Client: This site on bovine angiogenin-2 sets arginine-rich helices beside a loop of prolines and small polar residues. How can an antibody Fv satisfy charges, exposed backbone and nonpolar patches together?

The target is: QNDAYRGFLRKHYDPSPTGHDDRYCNTMMERRNMTRPCKDTNTFIHGNSDDIRAVCDDRNGEPYRNGLRRSRSPFQVTTCRHRGGSPRPPCRYRAFRANRVIVIRCRDGFPIHLEENFIPPRP

The starting Fv is: VH: QVQLQESGPGLVKPSQTLSLTCSFSGFSGSVSGMNFGWIRQPSGKGLEWLAYIFYDDKKYYNPSLKSRLTISKDTSKNQVSLKITSVTAADTAVYFCARLDHLEFDYWGQGTLVTVSS VL: DIQMTQSTSSLSASVGDRVTITCRASQRVYEFLAWYQQKPGKAVKLLIYYADSLESGVPSRFSGSGSGTDYTLTISSLQQEDFATYFCQQALKRPWTFGQGTKLEIK

The two are predicted to dock like this:
Amino acid sequence: QNDAYRGFLRKHYDPSPTGHDDRYCNTMMERRNMTRPCKDTNTFIHGNSDDIRAVCDDRNGEPYRNGLRRSRSPFQVTTCRHRGGSPRPPCRYRAFRANRVIVIRCRDGFPIHLEENFIPPRP
Amino acid sequence: QVQLQESGPGLVKPSQTLSLTCSFSGFSGSVSGMNFGWIRQPSGKGLEWLAYIFYDDKKYYNPSLKSRLTISKDTSKNQVSLKITSVTAADTAVYFCARLDHLEFDYWGQGTLVTVSS
Amino acid sequence: DIQMTQSTSSLSASVGDRVTITCRASQRVYEFLAWYQQKPGKAVKLLIYYADSLESGVPSRFSGSGSGTDYTLTISSLQQEDFATYFCQQALKRPWTFGQGTKLEIK
Repeated sequence: QNDAYRGFLRKHYDPSPTGHDDRYCNTMMERRNMTRPCKDTNTFIHGNSDDIRAVCDDRNGEPYRNGLRRSRSPFQVTTCRHRGGSPRPPCRYRAFRANRVIVIRCRDGFPIHLEENFIPPRP
Repeated sequence: QVQLQESGPGLVKPSQTLSLTCSFSGFSGSVSGMNFGWIRQPSGKGLEWLAYIFYDDKKYYNPSLKSRLTISKDTSKNQVSLKITSVTAADTAVYFCARLDHLEFDYWGQGTLVTVSS
Repeated sequence: DIQMTQSTSSLSASVGDRVTITCRASQRVYEFLAWYQQKPGKAVKLLIYYADSLESGVPSRFSGSGSGTDYTLTISSLQQEDFATYFCQQALKRPWTFGQGTKLEIK
């Protein structure tokens, strides 16, 4: 019923990471079943689930273009980018750590999609 | 392999401070990059979480005991510690430390029994 | 807080039996649920994460299933060493809370 929210959490939710380097990305992309085929880009959000969900309302979110919502507060994130080559395992990723706002799509008050192509302005 | 070992006083009198230490071995990393929790189990009862300490030193405490709990890491000794002030008989339990790997406790110690008795 | 309930405190079964242990959450946990095995005097052992994913080194006779608020741990052919207490834990949000346990006793 909320299969989209469950999928969002599996792809993007890690509130207690064990690191932020390329090894983290290689491990997490496999653990969360994103390596068959190797997903090109995936961002993990290191906030708790209630704060991420609050982006879907005015507590921590605001309207953004195309029916998306942008967070008011930043989150610690790790973006994993496939290093290229074969789209099949073994998948090698490069990690990019940031503290930034996120842009998501919400349905019925739940996050269902994270916008990977959003690049916030640097301070 | 990864091994965790709790160390505690065994017997503590009411109103005193209970101090527990968890020592880590069998891995090449430092506790500073890892997440840990303390969980206790009173005799014949279920598991009760007490405190977490995260890779970034962020701490989270069970609200029912929050004012009595302090969790810390000692990276030079590869140890995680828990203190519980003003103990009563209700604090008698087996105390476990465990590593929190993302969302699960993947390695646990054997536990150390602490009895609070006058 | 999300309350985790294991309505059965003990079960009896024979070696070779199929055993099912249940766990209910007070609200949806979106399959962010783990199962643990506890034997007296031994470290607690993680069996299942994400409701149905088997932890490395855990025998394949263990499996997990469920959705929404209702989850189960199944042992397909009970062995002598499976004599233990089993706990569920929700992993959706803090505080990560545990069920009260189900003791599995061999007849």

Consultant: We can compare variants, each built on the template, meaning the best design so far. All structures and binding changes here come from computational modelling of the interface, not from measurement. Binder residues carry HC or LC for heavy or light chain, and unprefixed residues are the target's. Numbering runs sequentially along each chain.

Client: What does HC His102Asn do?

Consultant: The histidine hydrogen-bonds to target Asp14, rests against Asp14, Tyr24 and Met28, and bonds to Ser16 through its backbone. The predicted effect is probably negative, so the template stays. Asparagine keeps Ser16 and Met28 and adds a hydrogen bond to Arg32, which may not repay the loss of Asp14 and Tyr24.

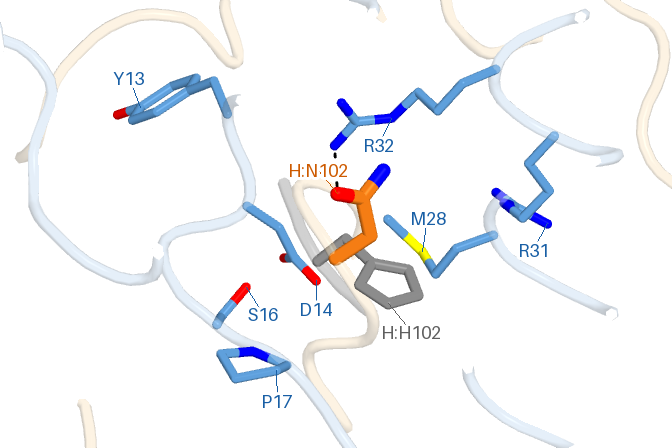
HC His102Asn near target Asp14, Ser16, Met28 and Arg32, with the old side chain gray, the new one orange and target residues blue. The close-ups each come from a single predicted structure, whose polar contacts are dashed; the text follows the consensus of the predictions, so the two can differ.

Client: And HC Leu100Asn + LC Tyr50Asp?

Consultant: The leucine touches target Ser16, while the tyrosine lies against Arg10 and Arg32, hydrogen-bonding to the latter. This pair is expected to enhance affinity and enters the template. HC Asn100 hydrogen-bonds to Ser16, and LC Asp50 forms salt bridges with Arg10 and Arg31. An amide suits a serine and a carboxylate suits arginines, so either substitution could be responsible.

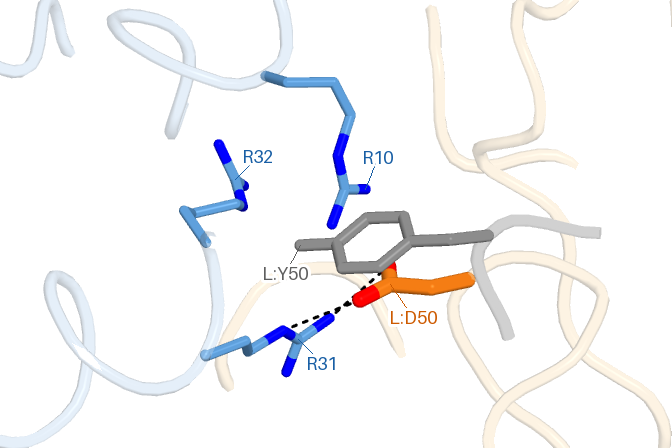
LC Tyr50Asp with target Arg10, Arg31 and Arg32.

Client: How about LC Glu31Gln + LC Arg94Thr?

Consultant: The glutamate makes a salt bridge with target Arg6, and the arginine contacts Asn48. Predicted affinity is about the same, and neither substitution is kept. LC Gln31 hydrogen-bonds to Arg6 and LC Thr94 to Asn48. Both partners remain engaged, which may explain why neutral polar groups can stand in for these charges.

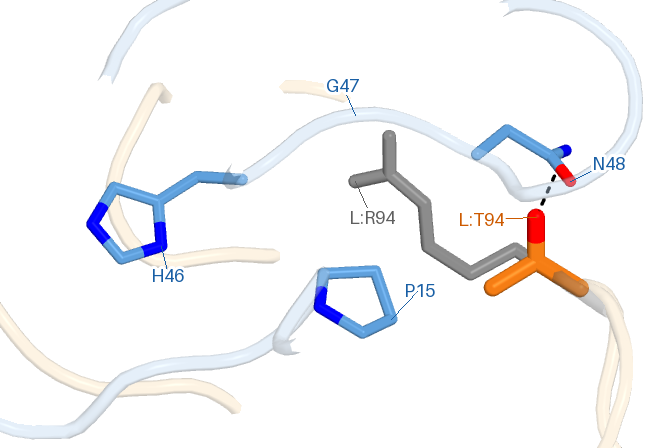
LC Arg94Thr with target Pro15, His46, Gly47 and Asn48.

Client: What happens with LC Tyr30Gln + LC Trp96Asn?

Consultant: The tyrosine covers target Tyr5, Arg6 and Leu9, and the tryptophan meets Pro15. The predicted effect is neutral, leaving the template alone. LC Gln30 still reaches Tyr5 and Leu9, whereas LC Asn96 finds no lasting partner. New packing elsewhere, including LC Phe32 against Arg10, may offset the missing rings.

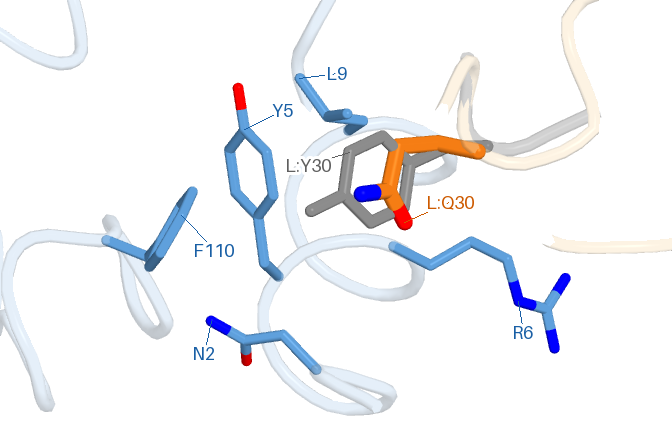
LC Tyr30Gln with target Tyr5, Arg6 and Leu9.

Client: What about HC Phe54Arg + HC Asp101Leu?

Consultant: In the template, the phenylalanine touches target Ser16 and the aspartate hydrogen-bonds to Thr18. The predicted effect is slightly positive, and both are carried forward. HC Arg54 lies against Pro17, while HC Leu101 only grazes Thr18. Nearby, HC Tyr52 gains a hydrogen bond to Ser16 and HC Tyr55 spreads onto Thr18 and Gly19, although HC Asn35 lets go of Ser16. The benefit may come from this resettling around the target loop.

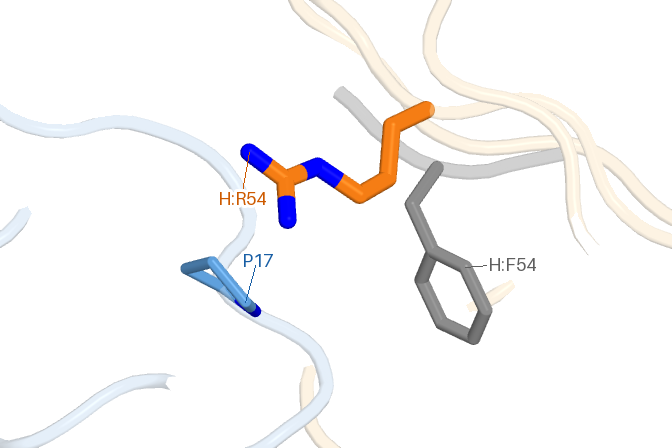
HC Phe54Arg beside target Pro17, with the old binder laid onto the new pose.

Client: How does HC His102Ser + LC Glu31Ile fare?

Consultant: The histidine now sits against target Met28 and Arg31, with its backbone bonded to Ser16, and the glutamate pairs with Arg6. This step is expected to reduce affinity sharply and is dropped. HC Ser102 hydrogen-bonds to Asp14 and Arg32, LC Ile31 contacts Arg6, Leu9 and Arg10, and the binder shifts on the target. Offering Arg6 a hydrocarbon in place of a polar partner may be costly, but this step alone cannot separate the substitutions.

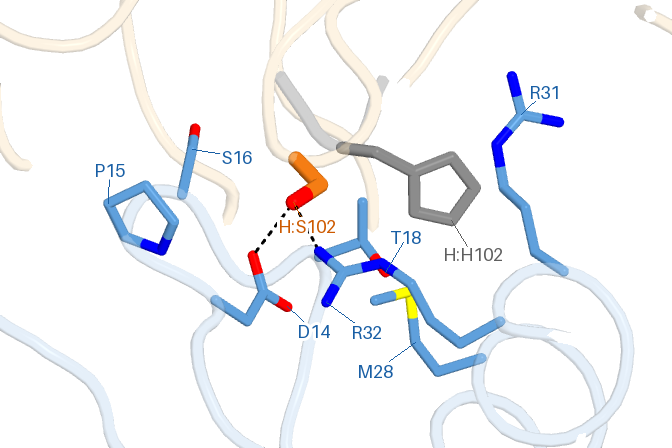
HC His102Ser with target Asp14, Ser16 and Arg32.

Client: What if LC Asp50Tyr restores the starting residue?

Consultant: The aspartate bridges target Arg10 and Arg31. Expected affinity hardly moves, so aspartate stays. Tyrosine gives up the salt bridges but lies against Arg10, and an aromatic face can be a reasonable partner for arginine. This hints that HC Leu100Asn supplies much of the earlier pair's gain, though the template has since changed.

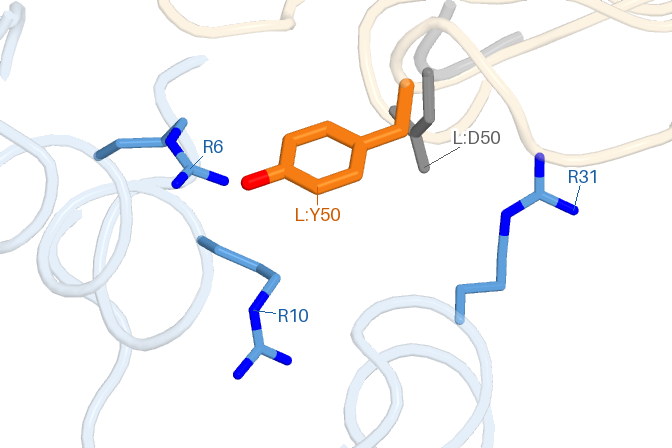
LC Asp50Tyr with target Arg6, Arg10 and Arg31.

Client: And HC Asn35Tyr + HC His102Asn?

Consultant: HC Asn35 hydrogen-bonds to the backbone of target Pro17, while the histidine contacts Ser16, Met28 and Arg31. Here the predicted effect is negative, and the template stands. HC Tyr35 keeps a bond to Pro17 and presses on Ser16 and Pro17, while HC Asn102 engages only Arg31. HC Arg54 and HC Tyr55 both lose Pro17, so the larger ring may displace its neighbours, although either substitution could contribute.

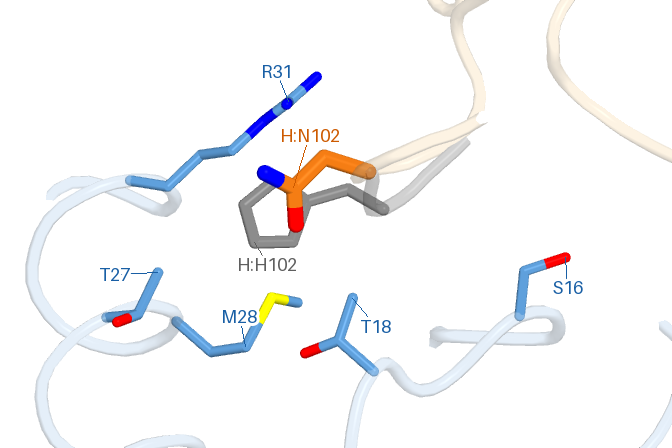
HC His102Asn with target Ser16, Met28 and Arg31.

Client: What does HC His102Gln give?

Consultant: It replaces the same histidine, which touches target Met28 and Arg31 and bonds through its backbone to Ser16. No real change in affinity is predicted, and histidine is retained. Glutamine preserves all those contacts and adds a hydrogen bond to Arg32. Being longer than asparagine, it plausibly mimics histidine's reach more closely.

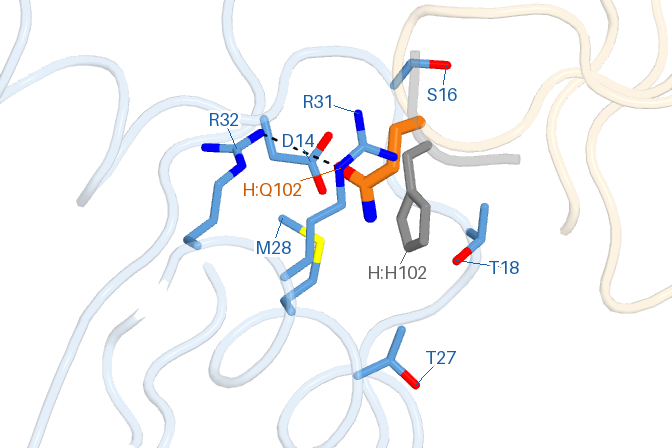
HC His102Gln with target Ser16, Met28, Arg31 and Arg32.

Client: And HC His102Ser by itself?

Consultant: Again the histidine's contacts with target Ser16, Met28 and Arg31 are at stake. The predicted effect is roughly neutral, so the template is unchanged. Serine keeps Ser16 and Met28, and its hydrogen bonds to Asp14 and Arg32 may make up for its smaller surface. That points to LC Glu31Ile, alone or in combination, as the source of the sharp predicted loss when the two are paired.

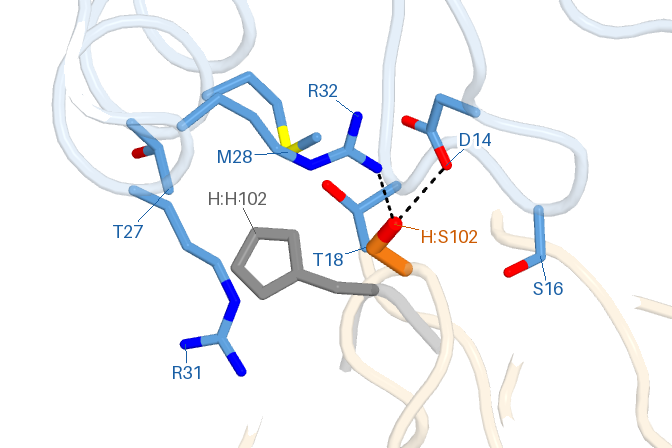
HC His102Ser with target Asp14, Ser16, Met28 and Arg32.

Client: What about HC His102Ser + LC Lys93Asn?

Consultant: Besides the histidine against target Met28 and Arg31, this replaces a lysine that forms a salt bridge with target Asp50. The pair is expected to reduce affinity and is set aside. HC Ser102 again bonds to Asp14, and LC Asn93 hydrogen-bonds to Tyr13 and Ser49. Since the serine alone is tolerated, the likely cost is the lost charge pair, which these neutral bonds apparently cannot replace.

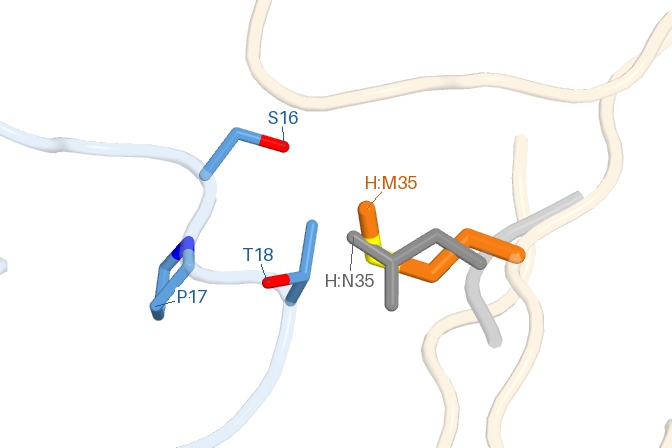
HC Asn35Met with target Ser16, Pro17 and Thr18.

Client: And HC Asn35Met?

Consultant: The asparagine hydrogen-bonds to the backbone of target Pro17. The predicted effect is probably negative, so asparagine remains. Methionine touches Pro17 and Thr18 without that bond, and HC Arg54 and HC Tyr55 lose Pro17, just as they do with tyrosine here. Extra bulk seems to disturb the fit around this loop.

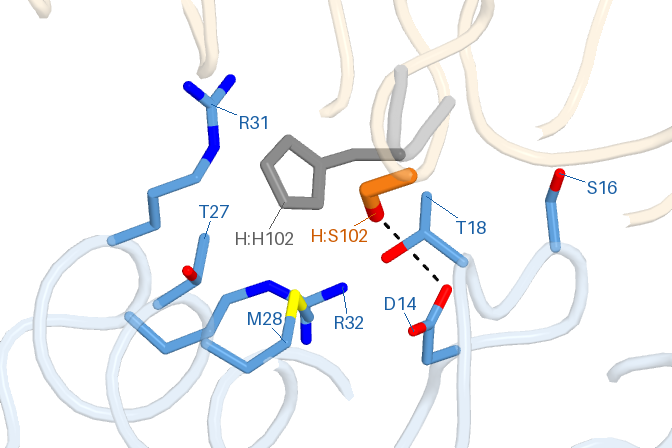
HC His102Ser with target Asp14, Ser16 and Met28.

Client: How does HC His102Pro compare?

Consultant: The histidine's partners are still target Ser16, Met28 and Arg31. Proline is expected to reduce affinity and is not adopted. It keeps those partners and adds Thr18, so its own contacts do not explain the result. Its ring constrains the backbone and offers no polar group, which may alter the loop's fit; HC Arg54 and HC Tyr55 also come away from Pro17.

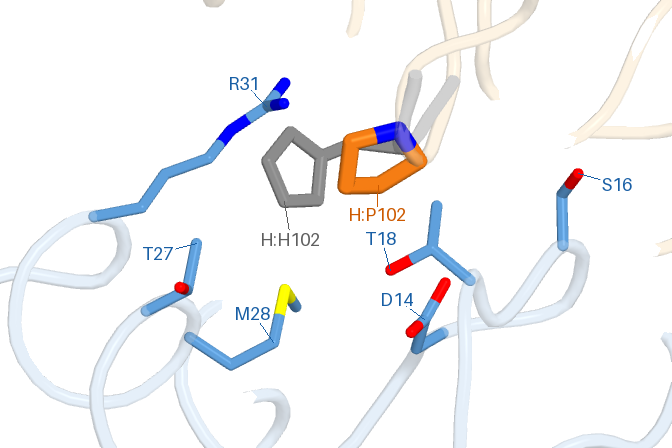
HC His102Pro with target Ser16, Thr18, Met28 and Arg31.

Client: What follows from LC Glu31Ile + LC Lys93Ser?

Consultant: The glutamate and lysine form salt bridges with target Arg6 and target Asp50, respectively. The predicted effect is strongly negative, and the template keeps both charges. LC Ile31 sits among Arg6, Arg10 and Arg32, while LC Ser93 has no stable contact. HC Asn35 and HC Tyr52 also lose their hydrogen bonds to the target loop. Leaving both target charges without these polar partners is a likely cause, though each substitution's share is unknown.

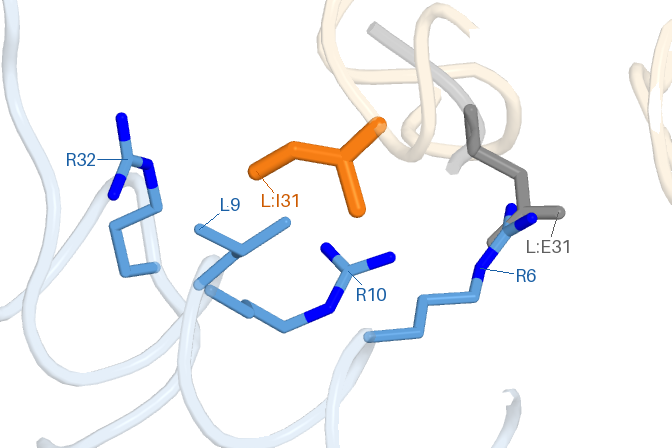
LC Glu31Ile with target Arg6, Leu9, Arg10 and Arg32.

Client: And HC His102Pro + LC Asp50Tyr?

Consultant: The histidine rests on target Met28 and Arg31, and the aspartate pairs with Arg10 and Arg31. Together the substitutions are expected to reduce affinity, so neither is taken up. HC Pro102 retains the histidine's contacts, and LC Tyr50 both touches and hydrogen-bonds to Arg10. Proline is the likelier cause, since separately it is unfavorable and the tyrosine is neutral.

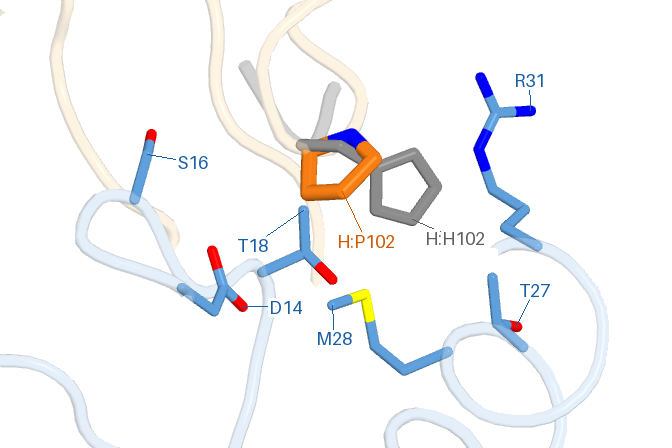
HC His102Pro with target Ser16, Met28 and Arg31.

Client: What does HC Leu103Thr do?

Consultant: The leucine lies against target Pro15. A slightly positive effect is predicted, and threonine joins the template. It keeps the Pro15 contact, while HC Arg54 loses its packing against Pro17 and LC Asp50 its packing against Arg10. The contacts offer no clear explanation, although a smaller, more polar side chain may suit these polar surroundings.

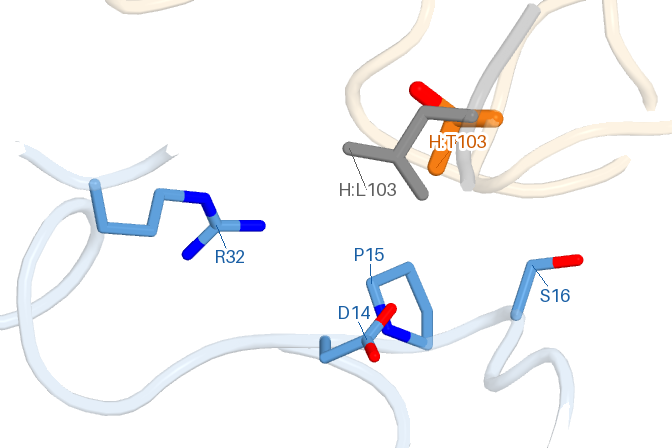
HC Leu103Thr with target Asp14, Pro15, Ser16 and Arg32.

Client: Which design comes out best overall?

Consultant: The one carrying HC Phe54Arg + HC Leu100Asn + HC Asp101Leu + HC Leu103Thr + LC Tyr50Asp. Together these are expected to enhance affinity greatly over the start, and the interface is predicted with confidence.

Its sequence is: VH: QVQLQESGPGLVKPSQTLSLTCSFSGFSGSVSGMNFGWIRQPSGKGLEWLAYIRYDDKKYYNPSLKSRLTISKDTSKNQVSLKITSVTAADTAVYFCARNLHTEFDYWGQGTLVTVSS VL: DIQMTQSTSSLSASVGDRVTITCRASQRVYEFLAWYQQKPGKAVKLLIYDADSLESGVPSRFSGSGSGTDYTLTISSLQQEDFATYFCQQALKRPWTFGQGTKLEIK

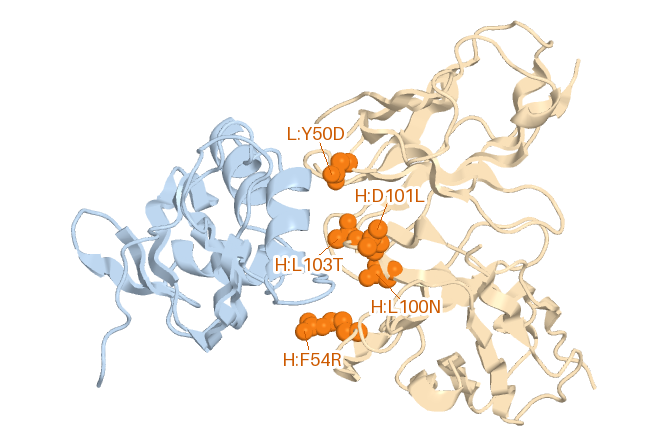
The whole final complex, with the target pale blue, the binder pale orange and side chains that differ from the start as orange spheres.

Client: So what does this target want from a binder?

Consultant: Along the target loop from Pro15 to His20, the predictions favor compact polar residues flanked by aromatics. HC Asn35 bonds to the Pro17 backbone, HC Asn100 and HC Tyr52 bond to Ser16, HC Thr103 meets Pro15, and HC Tyr55 covers Pro17 through His20. Beside Met28 and Arg31, HC position 102 accepts histidine, glutamine or serine.

They also favor partners for the target's charges: LC Lys93 for target Asp50, and LC Glu31 for Arg6, where glutamine appears tolerable. HC Glu104 pairs with Arg31 and LC Phe32 covers Leu9, though neither is varied. LC Asp50 bridges Arg10 and Arg31, but tyrosine does about as well, so salt bridges are not all equally valuable.

The predictions argue against proline and probably asparagine at HC position 102, and probably against bulky residues at HC position 35. Judging from paired substitutions, they also disfavor isoleucine at LC position 31 and losing the positive charge at LC position 93.